Client: What is the target?

Consultant: A DUF3168 domain-containing protein from Alphaproteobacteria, possibly just one domain of it.

Client: The target sequence is: MSVAVALQKAVFDALRADPAVSGLIAGRVYDRVPADSQGNVTATFPYVSFGPYDFVSDDAECIDAGEHTLQVDVWSRAVGRVEAKQVTDAVRLALHSHEADLGVYALVEMRVDFTQVIGDPDGLTSHGIVRIVAMIEEPA

The starting 68-residue minibinder is: RPSKAAIEAFLDRWYERLFRYLRQEFYEYGRDRNGDNGDDARQDFREQYEKYARQYERLRERLYARLR

Folding the sequences together gives this model.
Amino acid sequence: MSVAVALQKAVFDALRADPAVSGLIAGRVYDRVPADSQGNVTATFPYVSFGPYDFVSDDAECIDAGEHTLQVDVWSRAVGRVEAKQVTDAVRLALHSHEADLGVYALVEMRVDFTQVIGDPDGLTSHGIVRIVAMIEEPA
Amino acid sequence: RPSKAAIEAFLDRWYERLFRYLRQEFYEYGRDRNGDNGDDARQDFREQYEKYARQYERLRERLYARLR
């Protein structure tokens, strides 16, 4: 299992296990958001999906390590932004400083370094952004 | 296999990064607190510091186990 996949699985499991997150979104955490044959979202709102991922190395002699950034997206269609703010905050609290076993990879720290709640151009959807940075060391 | 010098340099760099994250979090607590309970902020800071110290120690043990 790659480090990127291990990190996403740990975040997936954390969100589904967290009572505050589960109380707001049940188990609606998606890598691929449910959609019909025309690409229209069929997921029940609110839900969470995985967004962009990147890696910035911070290697040393015979030490493979770096910072992994993973975005988690909150989607809400409640009137106003209160629901999106509530879900975004619950996701932040579930993930900030979260400890997880990544198997052969050492998760040194996971932190939420950025959150934002905005309206989508469609005027109907609120979008929460939670950006996670994870410091991970890989075995040689 | 990494050398002792490489392990120590890496650990120093990552320790400083964790400490910077802790300071940023504490600074935001202090700056945004108008009427807030400062004791709650200090407890949160101490808990986070202790967590970083444990995480740093686990990383250190892991790397020294690979010493040349």
């Amino acid at each position: 299992m790659s480090v990127a996949v291990a990190l996403q699985k740990a975040v997936f499991d954390a969100l589904r296990a967290d009572p505050a997150v589960s109380g707001l979104i049940a188990g609606r955490v998606y890598d691929r958001v449910p959609a019909d044959s025309q690409g229209n979202v069929t997921a029940t709102f609110p839900y969470v999906s995985f967004g962009p991922y990147d890696f910035v190395s911070d290697d040393a002699e015979c030490i493979d390590a770096g910072e992994h950034t993973l975005q988690v997206d909150v989607w809400s269609r409640a009137v106003g932004r209160v629901e999106a703010k509530q879900v975004t905050d619950a996701v932040r609290l579930a993930l900030h400083s979260h400890e997880a076993d990544l198997g052969v990879y050492a998760l040194v720290e996971m932190r939420v370094d950025f959150t934002q709640v905005i309206g989508d151009p469609d005027g109907l959807t609120s979008h929460g952004i939670v950006r996670i940075v994870a410091m991970i060391e890989e075995p040689a | 296999r990494p050398s002792k010098a490489a392990i120590e340099a890496f650990l120093d760099r990552w320790y400083e990064r964790l400490f910077r994250y802790l300071r940023q979090e504490f600074y935001e607590y202090g700056r945004d607190r108008n009427g807030d309970n400062g004791d709650d902020a200090r407890q949160d800071f101490r808990e986070q510091y202790e967590k970083y110290a444990r995480q740093y120690e686990r990383l250190r043990e892991r790397l020294y186990a690979r010493l040349r």

Where does it sit?

Consultant: Its two helices cover target strands carrying V108, E109, M135 and E137, plus loops around D58–I63 and H96–E99. The site mixes hydrophobic patches with acidic side chains. All structures and binding effects here are predicted by computation, not measured.

Client: Each variant builds on the best design so far, the incumbent. What does L63Y do? Binder L63, in helix 2, rests against target I63 and E137.

Consultant: Predicted affinity is far lower, with no reliable pose. The ring may be too bulky here. Leucine stays.

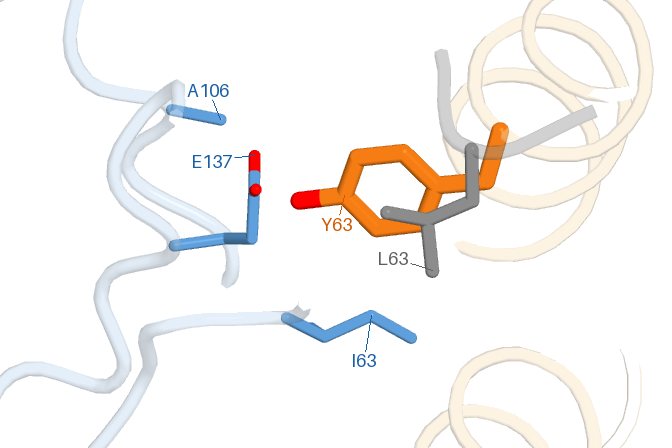
L63Y near target I63, A106 and E137, with the old side chain gray, the new one orange and target residues blue. Each close-up shows one of several predicted models, with close polar atoms joined by dashes; the text counts only contacts that most of the models share.

Client: And R1Q, R17S and Y21R? Binder R1 grazes target C62. In helix 1, R17 pairs with target D58 and E67, while Y21 hydrogen-bonds to E67 and lies against R111 and M135.

Consultant: The combination is predicted to be harmful and is dropped. No dependable pose emerges, and no single mutation can be blamed.

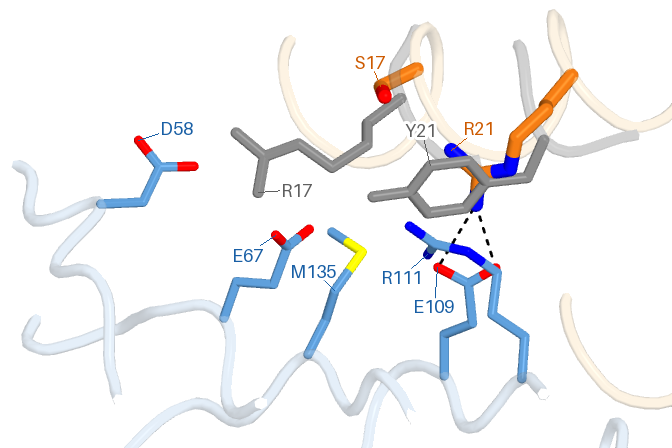
Y21R and R17S with target D58, E67, R111 and M135.

Client: What about F10M? This helix 1 ring covers target A60, I63 and A65.

Consultant: It gives a much poorer predicted binder, with uncertain placement. Flexible methionine probably cannot replace the broad, rigid ring, so F10 remains.

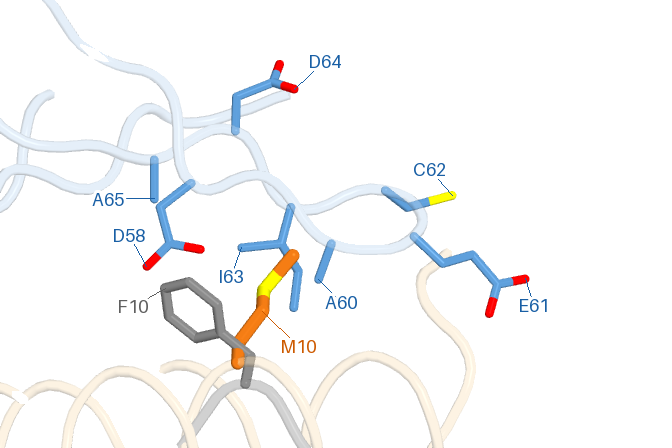
F10M beside target A60, I63 and A65.

Client: How do E25D, K51Y and Q55G fare? Binder E25 hydrogen-bonds to target H96. In helix 2, K51 touches target S97 and E99, and Q55 meets V108.

Consultant: Predicted affinity is higher, making this the incumbent. D25 keeps the H96 bond, and G55 hardly reaches V108. Y51 lies across target S97, H98, E99 and E109, hydrogen-bonding to the backbone of H98 and M110. That broader fit may help, though its effect is not isolated.

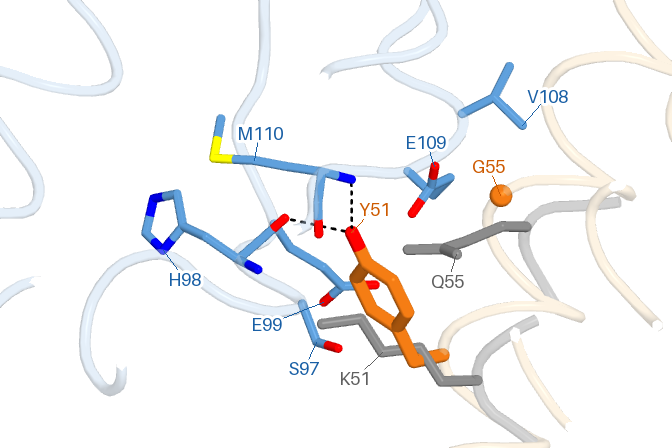
K51Y and Q55G with target S97, H98, E99, V108, E109 and M110.

Client: What of R54K, Y56K and R58Y, in helix 2? Both arginines pair with target E99, R58 also bonds to the L107 backbone, and Y56 brushes V108.

Consultant: They are predicted to be very harmful and are discarded. The pose is unreliable, so weakened pairing with E99 is only a possible cause.

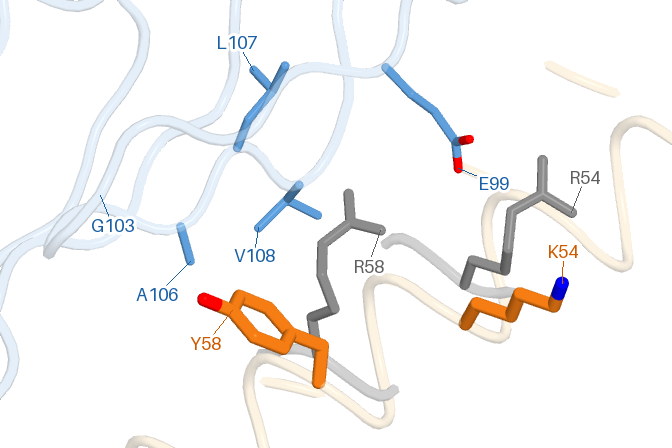
R58Y and R54K near target E99, L107 and V108.

Client: And R54K with R62S and R66Q? Binder R54 pairs with target E99, while R62 and R66, late in helix 2, form salt bridges with E137.

Consultant: This is a poorer predicted binder, so the incumbent stands. K54 loses steady contact, S62 hydrogen-bonds to E137 and Q66 only skims it. Binder W14 also loses target D58 and A65. Lost charge pairing or that shift could be responsible.

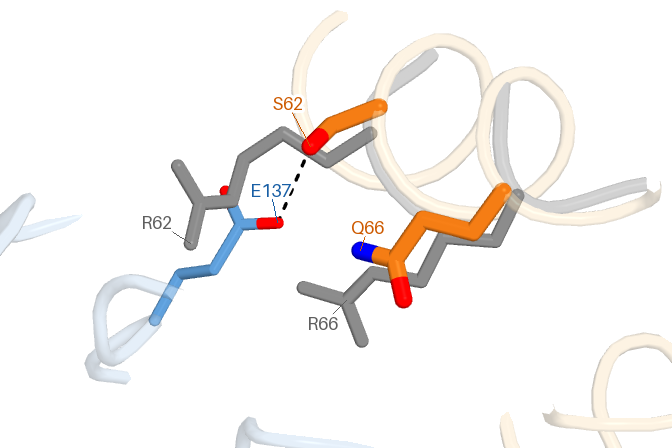
R62S and R66Q with target E137.

Client: What does Q48K do? This helix 2 glutamine hydrogen-bonds to target S97.

Consultant: It is predicted to be helpful and joins the incumbent. K48 only grazes target H96 and S97, so contacts don't explain the gain. Positive charge may suit the acidic surroundings.

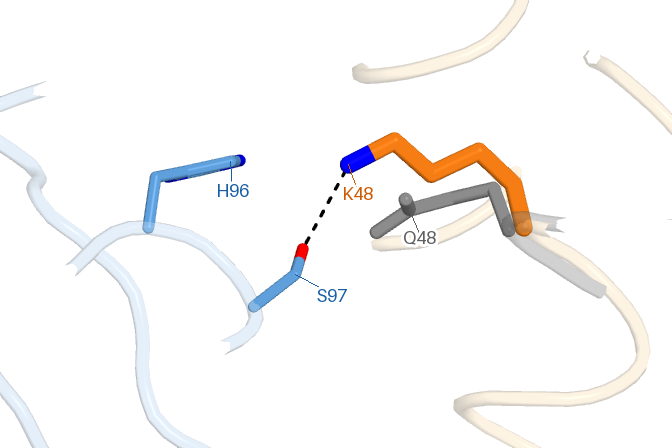
Q48K near target H96 and S97.

Client: How about G38P, R42E and R62S? Binder G38 and R42, early in helix 2, have no lasting target contact. R62 meets target V104, A106 and E137.

Consultant: Predicted affinity is much lower, and none is kept. S62 hydrogen-bonds to E137, while binder W14 loses target D58. P38 and E42 remain off the interface, but proline could strain the helix and glutamate adds negative charge.

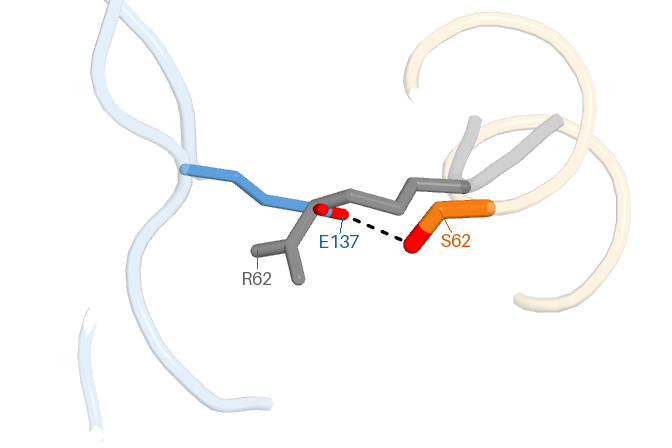
R62S beside target E137.

Client: And L63Q, at the leucine touching target I63 and E137?

Consultant: The variant is a far poorer predicted binder and is set aside. Q63 hydrogen-bonds to E137 but gives up the packing on target I63. Taken with tyrosine, this suggests a need for a medium-sized hydrophobic side chain.

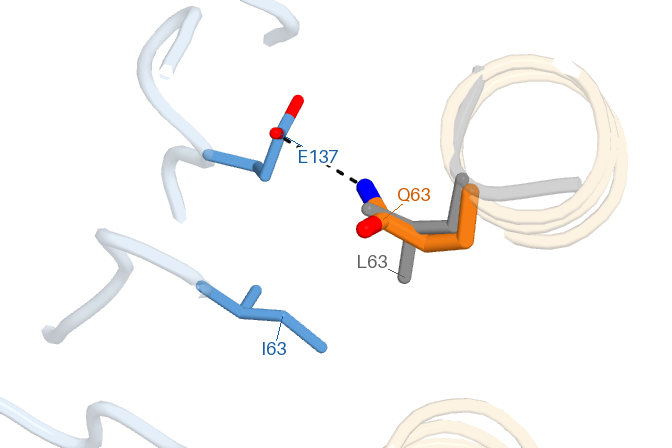
L63Q with target I63 and E137.

Client: What about P2M, L18R and Y21F? Binder P2, in the opening loop, touches target C62 and I63. Helix 1's L18 covers V108, E109 and M135, and Y21 bonds to E67.

Consultant: The set is predicted to be strongly harmful, yields no trustworthy pose and is dropped. Burying arginine against V108 and M135 could be costly, though the other mutations may contribute.

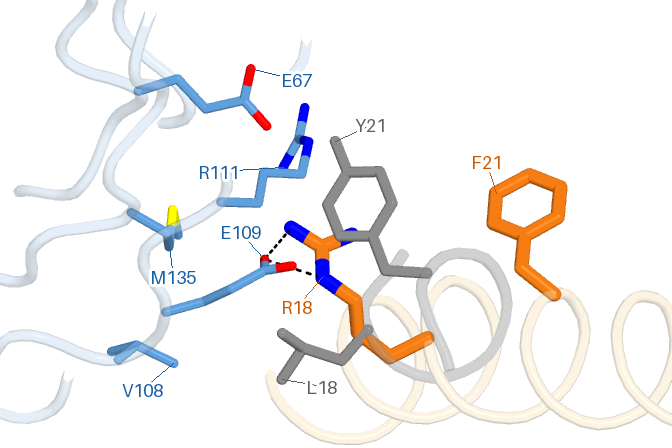
L18R and Y21F with target E67, V108, E109 and M135.

Client: And A6Q? This helix 1 alanine sits against target E61.

Consultant: Predicted affinity is lower, so alanine stays. Q6 hydrogen-bonds to E61, but binder S3 loses its own bond there and F10 leaves target A60. The longer side chain may displace its neighbours.

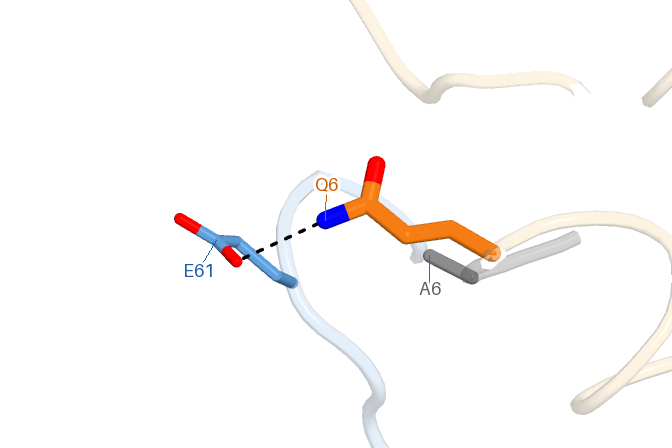
A6Q beside target E61.

Client: What does Y21H do? The tyrosine bonds to target E67 and contacts E109, R111 and M135.

Consultant: It makes a better predicted binder, the new incumbent. H21 hydrogen-bonds to E109 and still lies against R111, while binder Y52 also gains a bond to E109. A smaller polar ring seems to fit these charged neighbours.

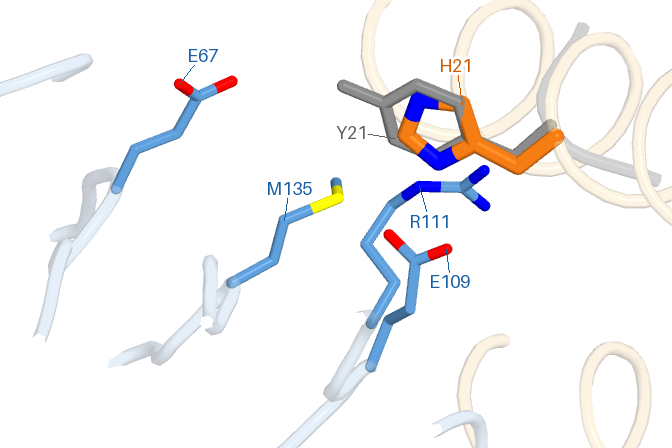
Y21H among target E67, E109, R111 and M135.

Client: And R17L? The arginine now pairs with target E67 and touches M135.

Consultant: It is predicted to be harmless but no improvement, so R17 stays. Leucine keeps the M135 contact, suggesting that the salt bridge is dispensable.

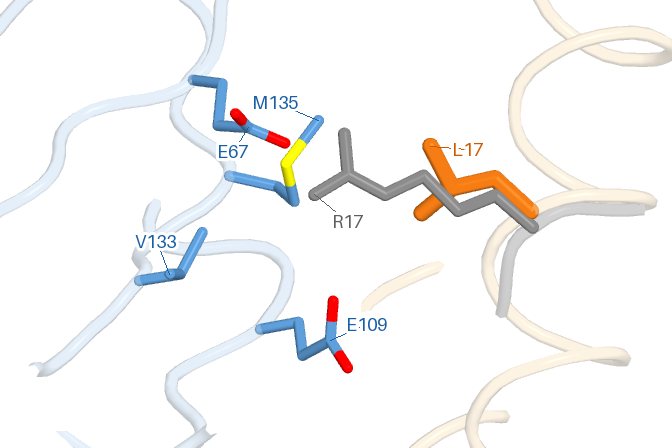
R17L with target E67 and M135.

Client: What about R66Q alone, at the salt bridge with target E137?

Consultant: Predicted affinity is essentially unchanged, as is the incumbent. Q66 only brushes target C62 and E137, so this bridge also appears to add little.

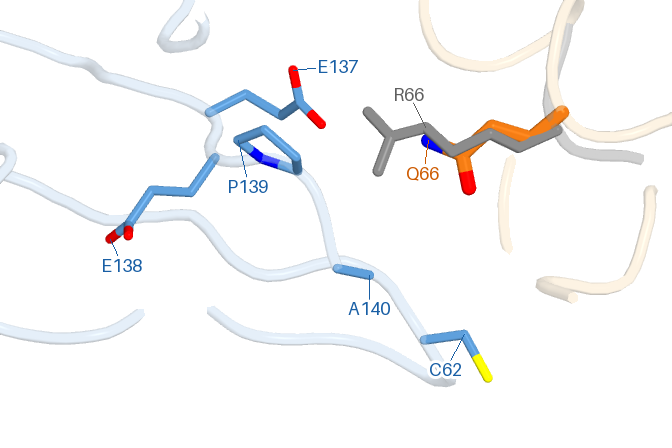
R66Q near target C62 and E137.

Client: How do P2L, Y51M and R66N fare? Binder P2 touches target C62 and I63, Y51 spans S97–E99 and E109, and R66 pairs with E137.

Consultant: Predicted affinity falls sharply, the pose is unresolved, and they are discarded. Losing the tyrosine's ring and backbone bonds is one plausible cause, and losing proline is another.

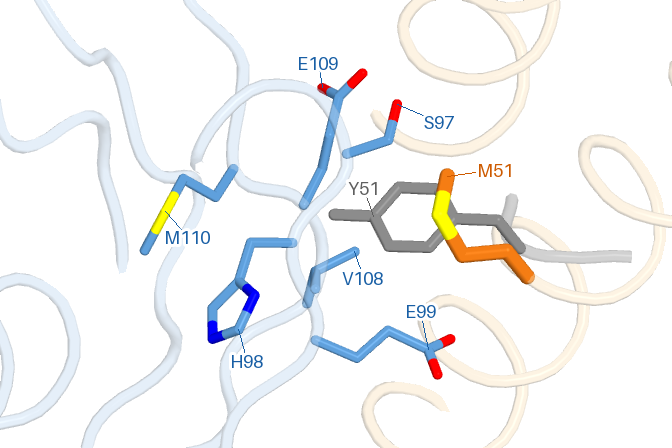
Y51M with target S97, H98, E99, E109 and M110.

Client: And R1K, H21P and D25S? Binder R1 skims target E61 and C62, H21 bonds to E109, and D25 to H96.

Consultant: Together they are predicted to be harmful and are not adopted. K1 stays marginal, while P21 and S25 lose steady contact. That probably loosens this end of helix 1, which proline may also distort.

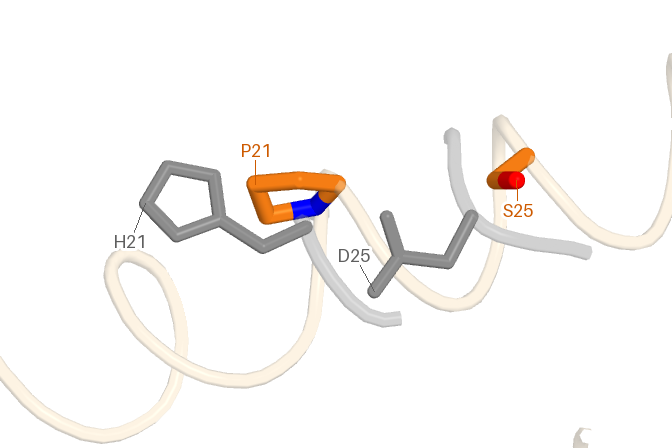
H21P and D25S, with no target residue near enough to draw.

Client: What of Y52R, R62S and R66Q? In helix 2, Y52 hydrogen-bonds to target E109, and both arginines pair with E137.

Consultant: Predicted affinity is higher, and this becomes the incumbent. R52 forms a salt bridge with E109. S62 and Q66 hydrogen-bond to E137, with Q66 also reaching target P139 and the A140 backbone. That pair fared worse alongside R54K, so R52's charge may matter, but Y52R is never tested alone.

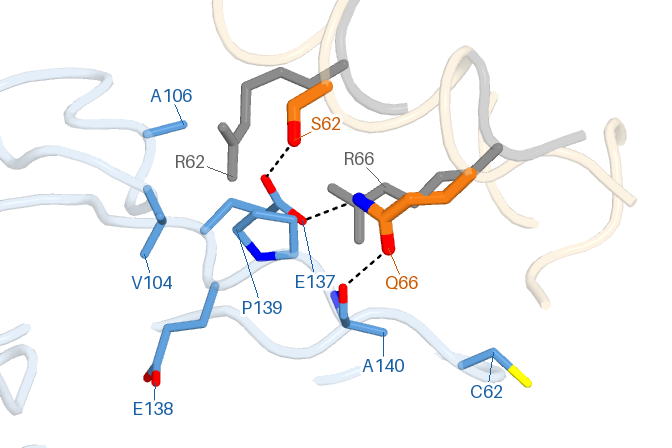
R66Q and R62S with target E137, P139 and A140.

Client: And W14V? This helix 1 tryptophan bonds to target D58 and covers A65, G66, V108, M135 and I136.

Consultant: It is a poorer predicted binder, so tryptophan remains. Valine reaches only M135, probably leaving the central patch underfilled.

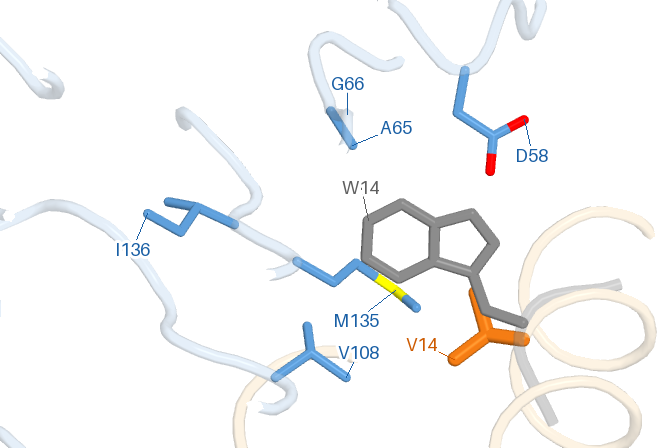
W14V with target D58, A65, G66, V108, M135 and I136.

Client: Which design is best overall?

Consultant: The one carrying Y21H, E25D, Q48K, K51Y, Y52R, Q55G, R62S and R66Q. Its predicted affinity is far higher than the start's, and its interface is confidently modelled.

Its sequence is: RPSKAAIEAFLDRWYERLFRHLRQDFYEYGRDRNGDNGDDARQDFREKYEYRARGYERLRESLYAQLR

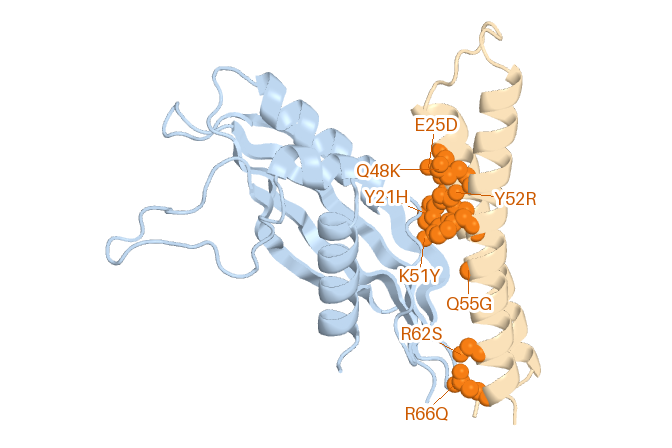
The final complex, with the target pale blue, the binder pale orange and side chains that differ from the start as orange spheres.

Client: So what does this target want from a binder?

Consultant: The predictions favor a closely fitted hydrophobic core: large rings at binder positions 10 and 14, leucine at 63 and probably 18, covering target I63, A65, V108 and M135. Around it, they favor small alanine at 6, histidine at 21 and lysine at 48.

Evidence from combined mutations supports aspartate at 25, tyrosine at 51 against the target's S97–E99 loop, and arginines at 52, 54 and 58 facing E109 and E99. Neutral hydrogen-bonding side chains can serve at 62 and 66, and position 17 tolerates leucine.

The predictions argue against shrinking the core rings, making position 63 bulky or polar, crowding position 6 and, more tentatively, putting proline in the helices. A new hydrogen bond is a poor trade when it costs existing packing.